The target is a glycerophosphodiester phosphodiesterase family protein from Dubosiella newyorkensis.

Target sequence: GDVASIQYVDAFSVEESTITPELVRSIHAAGKKIFAWTPSTQPNIERMVRLGVDGLITDQIELTQKIRREWNALF

Starting minibinder: MSYKAPKSKEEALKVAEELAKEQKLYNPRNIRLAKVDDDTHVLFVEAEDSEGEKDYALFIFKNGELVEQAQLFDDLAKEMLEKLKKADVLFEIN

The predicted pose of the binder on its target:
């Protein structure tokens, strides 16, 4: 499903299994943002964080914060 | 649980606190409710996670009913808050 751009930000909403590094790179090169939907498991959320998405449509906000914190600590 | 889009500033604070707490987010601030199209409202919330770090959530209402929630990572959240501060939002609580 495509979530229309919210009036205040220019963003694409993309199904998580279809997101590739190339897609993220092209959206960011266009100055736009990407939401991923709907990762709910640790491996899927880790992949989204690793790919550099800008936000998640998810019920797993606490788990996502933990994963992001661990990812950010690597650098 | 079923949530309705808030219709007052007091209700917006209560809904933001309840929705954030379900996601283990506490001490909400910079709360803003905005209409983004005829049938859609969004509720932006900045809050603290269980480690005390900032996190940002967006709760999306269609026809007055909560239908989705999103976590906004740092750059997107900053951009959205900056634009919401300039917009004619329905309710704001700092």
């Amino acid at each position: 499903g495509d979530v229309a751009s919210i009036q205040y930000v220019d963003a694409f909403s993309v199904e998580e299994s279809t997101i590739t590094p190339e897609l993220v790179r092209s959206i960011h090169a266009a100055g736009k943002k990407i939401f991923a939907w709907t990762p709910s498991t640790q491996p899927n959320i880790e992949r989204m964080v690793r790919l550099g998405v800008d936000g998640l449509i998810t019920d797993q906000i606490e788990l996502t914060q933990k994963i992001r914190r661990e990812w950010n600590a690597l650098f | 649980m079923s949530y309705k889009a808030p219709k007052s500033k007091e209700e917006a604070l209560k809904v933001a606190e309840e929705l954030a707490k379900e996601q283990k987010l506490y001490n909400p601030r910079n709360i803003r409710l905005a209409k983004v199209d005829d049938d859609t409202h969004v509720l932006f919330v900045e809050a603290e996670d269980s480690e005390g770090e900032k996190d940002y959530a967006l709760f999306i209402f269609k026809n007055g009913e909560l239908v989705e929630q999103a976590q906004l990572f740092d750059d997107l959240a900053k951009e959205m808050l900056e634009k919401l501060k300039k917009a004619d939002v329905l309710f704001e609580i700092n």

All structures here are modeled, and every effect on binding is an estimate that no experiment has tested.

## Mutant 1: Leu76Ile

Is Leu76Ile a neutral change for the binder? No, it is predicted to be highly detrimental. Leu76, in the binder's second helix, nestles against the target's Val9, Lys33, Phe35 and Asp54. Isoleucine loses Val9 and Phe35, and the binder shifts. Both side chains are hydrophobic, so shape probably matters: isoleucine branches closer to the backbone.

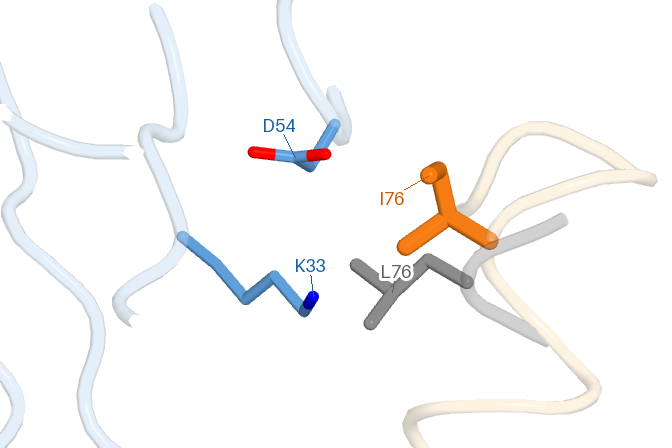
Leu76Ile by target Lys33 and Asp54, with the old binder overlaid on the new pose, the old side chain gray, the new one orange and target residues blue. Here and below, any dashes link polar atoms that lie close in one sampled model; the text follows the consensus of the predictions, so the two can differ.

## Mutant 2: Gln23Tyr+Leu76Glu

How does Gln23Tyr+Leu76Glu bind compared with the starting design? Far more weakly, according to the prediction. Gln23, in the binder's first helix, originally rests against target Ile61, but the mutant cannot be placed reliably enough to read its contacts. A glutamate near the target's hydrophobic Phe35 and acidic Asp54 is a plausible problem, though either mutation could contribute.

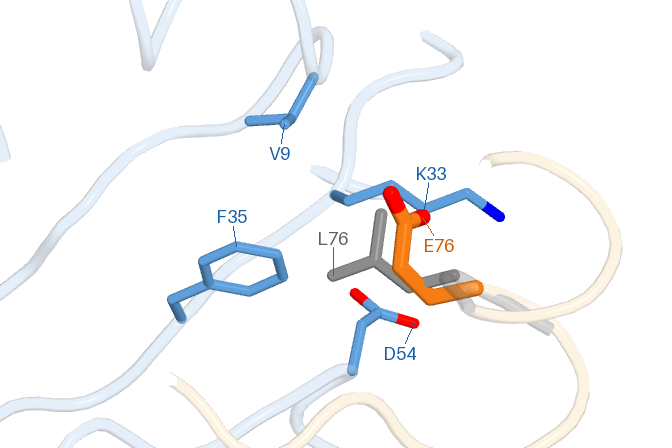
Leu76Glu with target Val9, Lys33, Phe35 and Asp54.

## Mutant 3: Lys54Asn+Gln71Ser

Would Lys54Asn+Gln71Ser be a stronger or a weaker candidate? Neither; predicted binding is about equivalent, and the starting design stays. In the binder's third strand, position 54 loses its backbone hydrogen bond to target Gln65. In the fourth, Ser71 preserves glutamine's backbone pairing with target Leu56 and its contacts with Ile61 and Thr64, suggesting that the side-chain amide is dispensable.

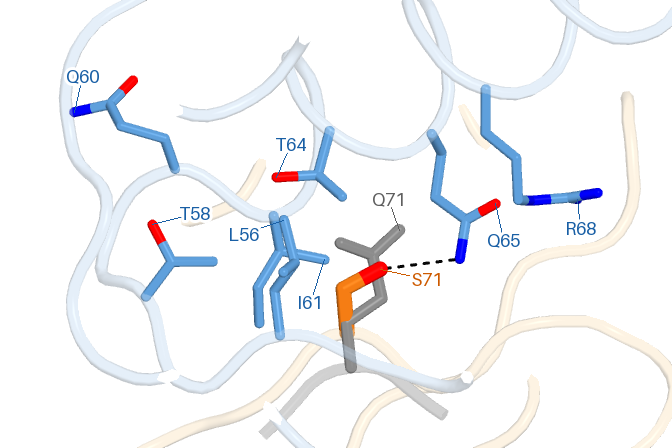
Gln71Ser among target residues including Leu56, Ile61 and Thr64.

## Mutant 4: Ala57Trp

Does Ala57Trp strengthen or weaken the complex? It weakens the modeled complex. In the binder's third strand, alanine only grazes target Ile61, whereas tryptophan leans on it. Meanwhile, binder Gln71 loses target Ile61 and binder Phe73 loses target Thor64, so the large ring may be crowding its neighbors.

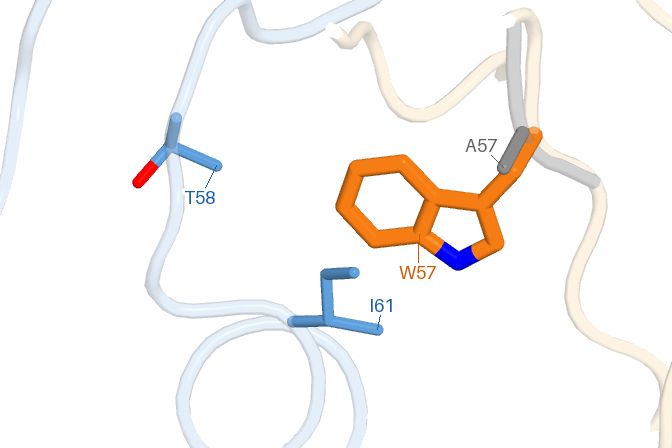
Ala57Trp beside target Thr58 and Ile61.

## Mutant 5: Lys54Arg

Is binding diminished in the Lys54Arg mutant? No, it is predicted to be about the same, and the mutation is left behind. Both residues hydrogen-bond to target Gln65 through the backbone, which probably explains why exchanging one positive side chain for another matters little.

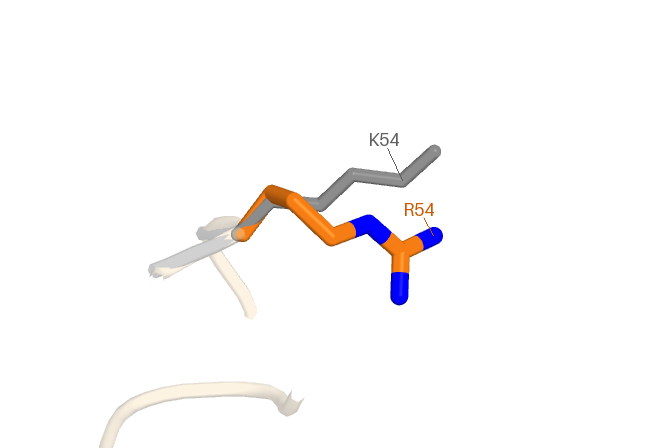
Lys54Arg, with no target residue near enough to draw.

## Mutant 6: Leu84Lys

Is Leu84Lys neutral as far as binding goes? No, its computed effect is detrimental. Leu84, in the binder's second helix, lies against target Tyr8. Lysine finds no lasting partner, and binder Lys83 and Ala87 also lose the tyrosine. That aromatic ring seems to prefer a hydrophobic neighbor here.

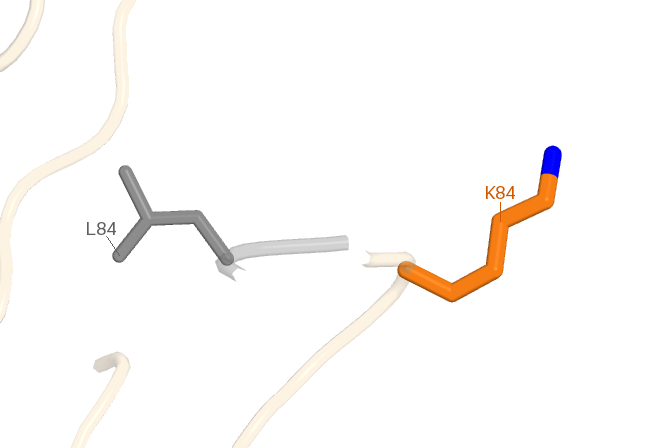
Leu84Lys, with the old binder overlaid on the new pose and no target residue close enough to show.

## Mutant 7: Asp55Glu

How does Asp55Glu bind compared with the best design so far? It is expected to bind more weakly. Asp55, in the binder's third strand, hydrogen-bonds to target Gln65. Glutamate still touches Gln65 and gains a salt bridge to target Arg68, but the hydrogen bond disappears, as does the one from binder Lys54's backbone. The longer side chain may fit poorly beside Gln65.

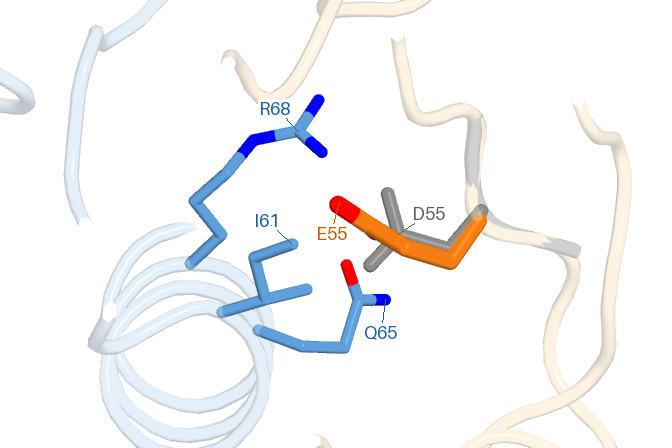
Asp55Glu with target Ile61, Gln65 and Arg68.

## Mutant 8: Lys54Asn+Leu76Phe

Would Lys54Asn+Leu76Phe make a stronger or a weaker binder? Weaker, the prediction suggests. Asn54 gives up the backbone bond to target Gln65. Phe76 retains leucine's partners, but binder Ala70 loses target Phe35. Since Lys54Asn was tolerated alongside Gln71Ser, the bulkier ring is the likelier cause, although neither mutation is tested alone.

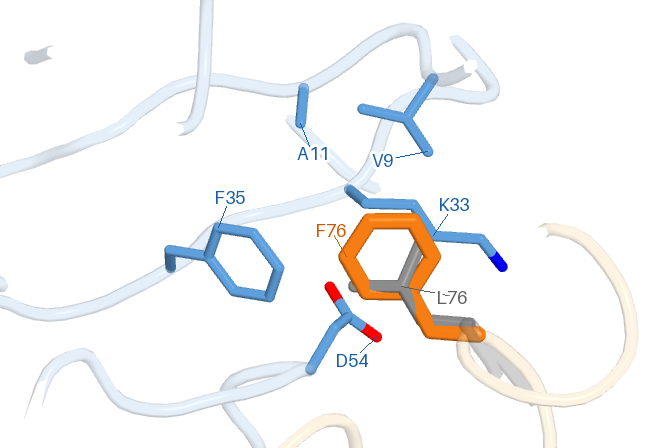
Leu76Phe amid target Val9, Ala11, Lys33, Phe35 and Asp54.

## Mutant 9: Leu76Ser

Does Leu76Ser strengthen or weaken the complex? It is predicted to weaken it greatly. Serine hydrogen-bonds to target Asp54 but abandons Val9, Lys33 and Phe35. The binder shifts, and its Asp49 and Lys54 lose their hydrogen bonds to target Gln65. A small polar group apparently cannot replace leucine's hydrophobic fit.

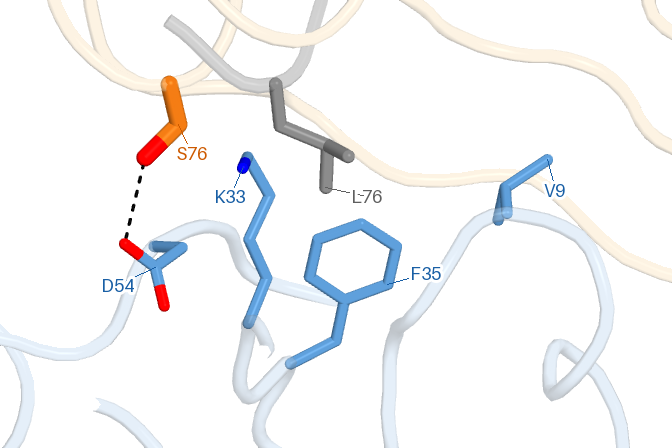
Leu76Ser near target Val9, Lys33, Phe35 and Asp54.

## Mutant 10: Ala34Glu

Is binding diminished by Ala34Glu? Yes, predicted binding falls. Ala34, in the binder's first strand, touches target Tyr8, and glutamate keeps that contact while adding a hydrogen bond. The contacts do not explain the decline, though partly burying a charge could be costly.

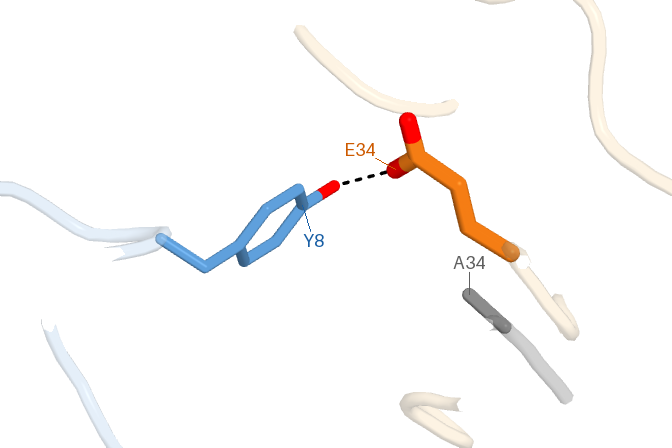
Ala34Glu next to target Tyr8.

## Mutant 11: Glu53Asp

Is Glu53Asp a neutral change? No, it is predicted to be beneficial, making this the best design so far. Either acid, on the binder's third strand, forms a salt bridge with target Arg69. Elsewhere, binder Glu68 now touches target Gly1. The shorter aspartate might hold the bridge with less loss of flexibility, but the contacts offer no clear explanation.

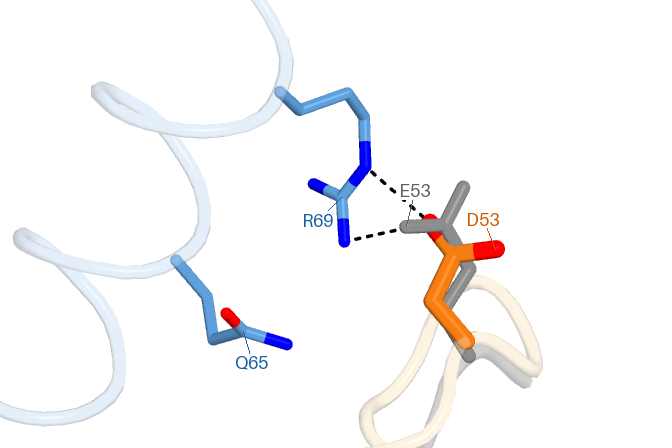
Glu53Asp with target Gln65 and Arg69.

## Mutant 12: Leu76Gln

How does Leu76Gln bind compared with its parent, the Glu53Asp design? Its modeled binding is far weaker. Like serine, glutamine hydrogen-bonds to target Asp54 while losing Val9, Lys33 and Phe35, and the binder moves. A longer polar side chain thus also fails, pointing to a need for well-shaped hydrophobic bulk.

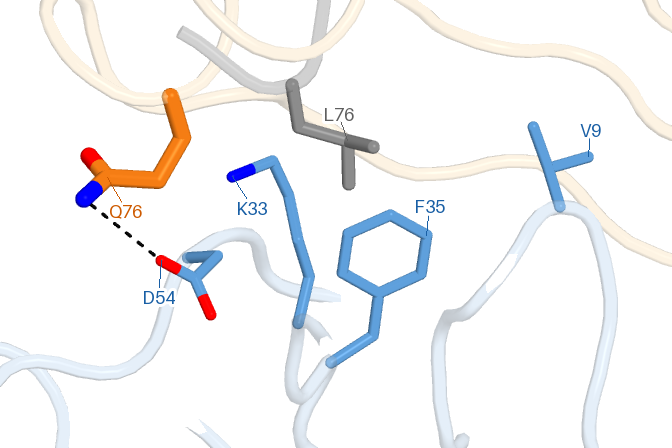
Leu76Gln beside target Val9, Lys33, Phe35 and Asp54.

## Mutant 13: Leu58Gly

Would Leu58Gly be a stronger or a weaker candidate? Much weaker, by prediction. Leu58, in the binder's third strand, merely brushes target Ile6, and glycine has no consistent partner. Yet binder Ala34 also loses target Tyr8, and hydrogen bonds to target Gln65 disappear. Leucine may support the binder's own fold, which a flexible glycine could loosen.

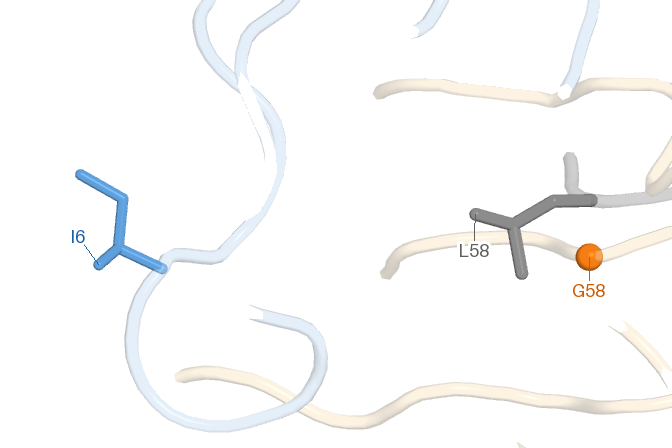
Leu58Gly near target Ile6.

## Mutant 14: Val42Leu

Does Val42Leu strengthen or weaken the complex? It does neither in the prediction, so valine stays. Val42, in the binder's second strand, has no persistent contact with the target, while the longer leucine reaches the target's Ile6 and Tyr8. Extra hydrophobic contact does not automatically bring a benefit.

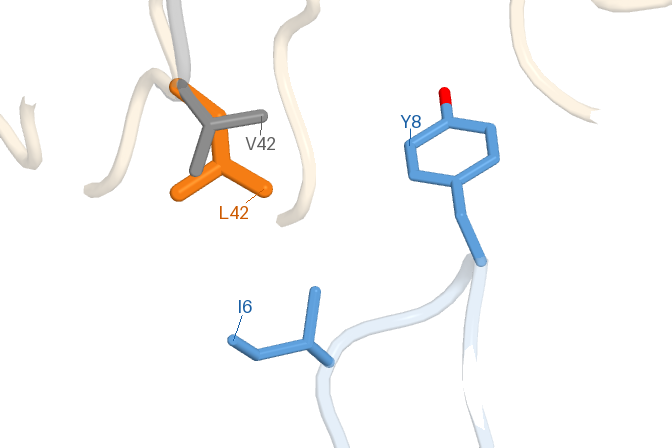
Val42Leu with target Ile6 and Tyr8.

## Mutant 15: Leu25Phe+Asp55Gly

Is binding diminished in Leu25Phe+Asp55Gly? No, it is predicted to be enhanced, and both mutations join Glu53Asp. In a binder loop, Leu25 scarcely reaches target Ile61, while Phe25 settles against both Ile61 and Gln65. Gly55 surrenders aspartate's hydrogen bond to Gln65, and binder Gln23 gains hydrogen bonds to the target backbone at Asp59 and Glu62. Glycine may make room for the ring, but their contributions cannot be separated.

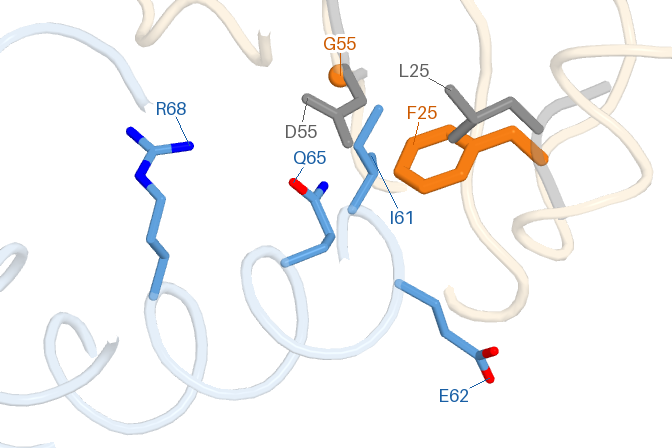
Leu25Phe+Asp55Gly with target Ile61, Glu62, Gln65 and Arg68.

## Mutant 16: Gln71Leu

Is Gln71Leu neutral for binding? No, its computed effect is beneficial, and it is carried forward. Leucine maintains the backbone pairing with target Leu56 and the contacts with Ile61 and Thr64, while trading a hydrogen bond to target Gln65 for close packing. Binder Gln69 also gains contact with Ile61. Polar residues are tolerated at position 71, but a hydrophobic one seems better matched to this face of the target helix.

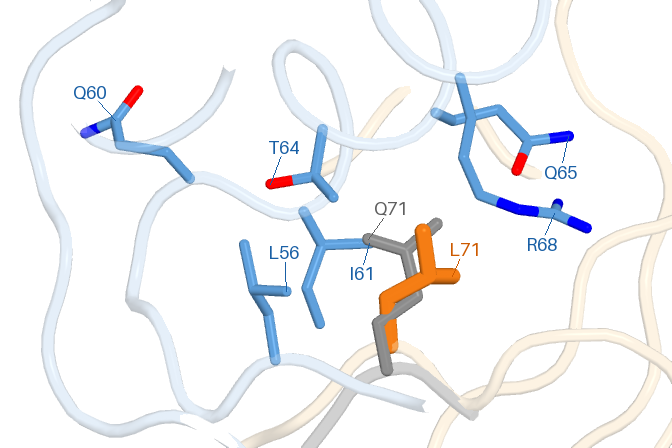
Gln71Leu among target residues including Leu56, Ile61, Thr64 and Gln65.

## Mutant 17: Lys83Gly

How does Lys83Gly bind compared with the best design so far? Predicted binding is much the same, and lysine is retained. Removing this side chain from the binder's second helix nearly erases its contact with target Tyr8. Binder Ala34 and Leu84 lose the ring too, but binder Lys86 reaches it and new salt bridges form elsewhere, perhaps compensating.

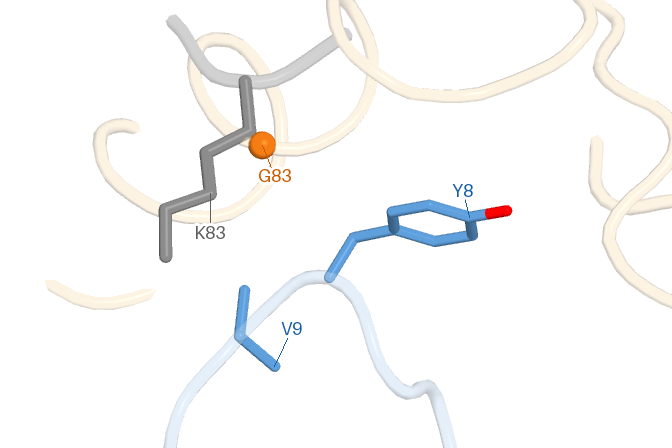
Lys83Gly beside target Tyr8 and Val9.

## Mutant 18: Ala70Leu

Would Ala70Leu make a stronger or a weaker candidate? A weaker one is expected. Ala70, in the binder's fourth strand, touches target Ile57, and leucine adds Phe35. Elsewhere, binder Lys35 loses a backbone hydrogen bond to target Tyr8 while other polar contacts appear. These mixed changes leave the cause unclear, though space beside the paired strands may be tight.

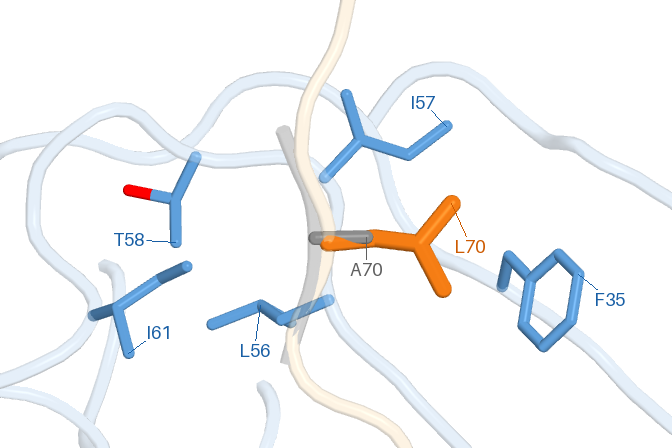
Ala70Leu with target residues including Phe35 and Ile57.

## Mutant 19: Asp75Glu

Does Asp75Glu strengthen or weaken the complex? Neither, as modeled, so it is not adopted. Asp75, in the binder's second helix, hardly meets target Lys33, while the longer glutamate forms a salt bridge with it. The attraction may be offset by the cost of shedding water and restraining flexible side chains.

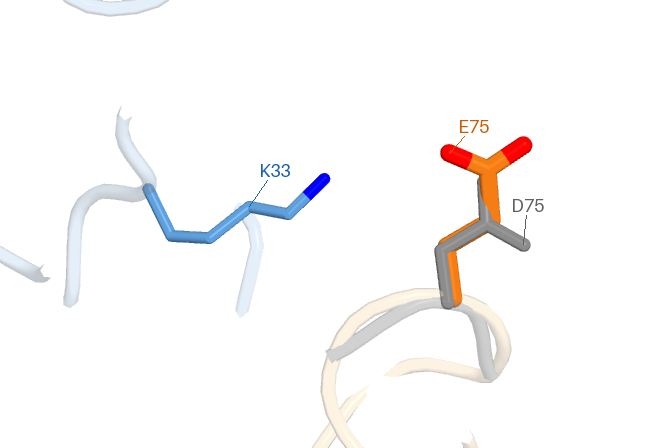
Asp75Glu next to target Lys33.

## What this target wants

The best design overall carries Leu25Phe+Glu53Asp+Asp55Gly+Gln71Leu. It is predicted to bind far better than the starting design, with a confidently modeled interface.

Final sequence: MSYKAPKSKEEALKVAEELAKEQKFYNPRNIRLAKVDDDTHVLFVEAEDSEGDKGYALFIFKNGELVEQALLFDDLAKEMLEKLKKADVLFEIN

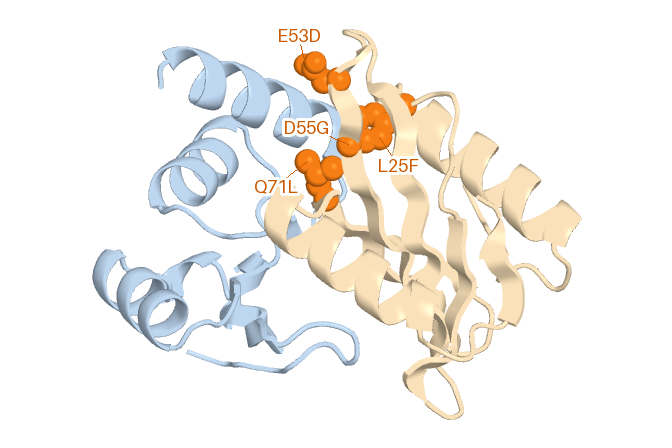
The whole final complex, with the target pale blue, the binder pale orange and side chains that differ from the start as orange spheres.

The predictions favor a binder that pairs backbone to backbone with the target, joining binder Gln69, Leu71 and Phe73 to target Thr58, Leu56 and Asp54, respectively. Hydrophobic side chains flank that seam. Binder Leu72 and Leu76 cover target Phe35, and leucine outperforms every alternative tried at 76. Against the target helix bearing Ile61 and Gln65, the favored binder residues are leucine at 71 and phenylalanine at 25 together with glycine at 55.

Farther out, the models favor nonpolar Ala34 and Leu84 on the binder beside target Tyr8. The target's arginines meet acids: binder Asp74 pairs with Arg68, and binder Asp49 and Asp53 with Arg69, aspartate being preferred to glutamate at 53.

On the binder, the predictions argue against polar or differently shaped residues at 76, extra bulk at 57 and 70, glutamate at 34 or 55, lysine at 84 and glycine at 58. They favor preserving a close fit over simply adding contacts.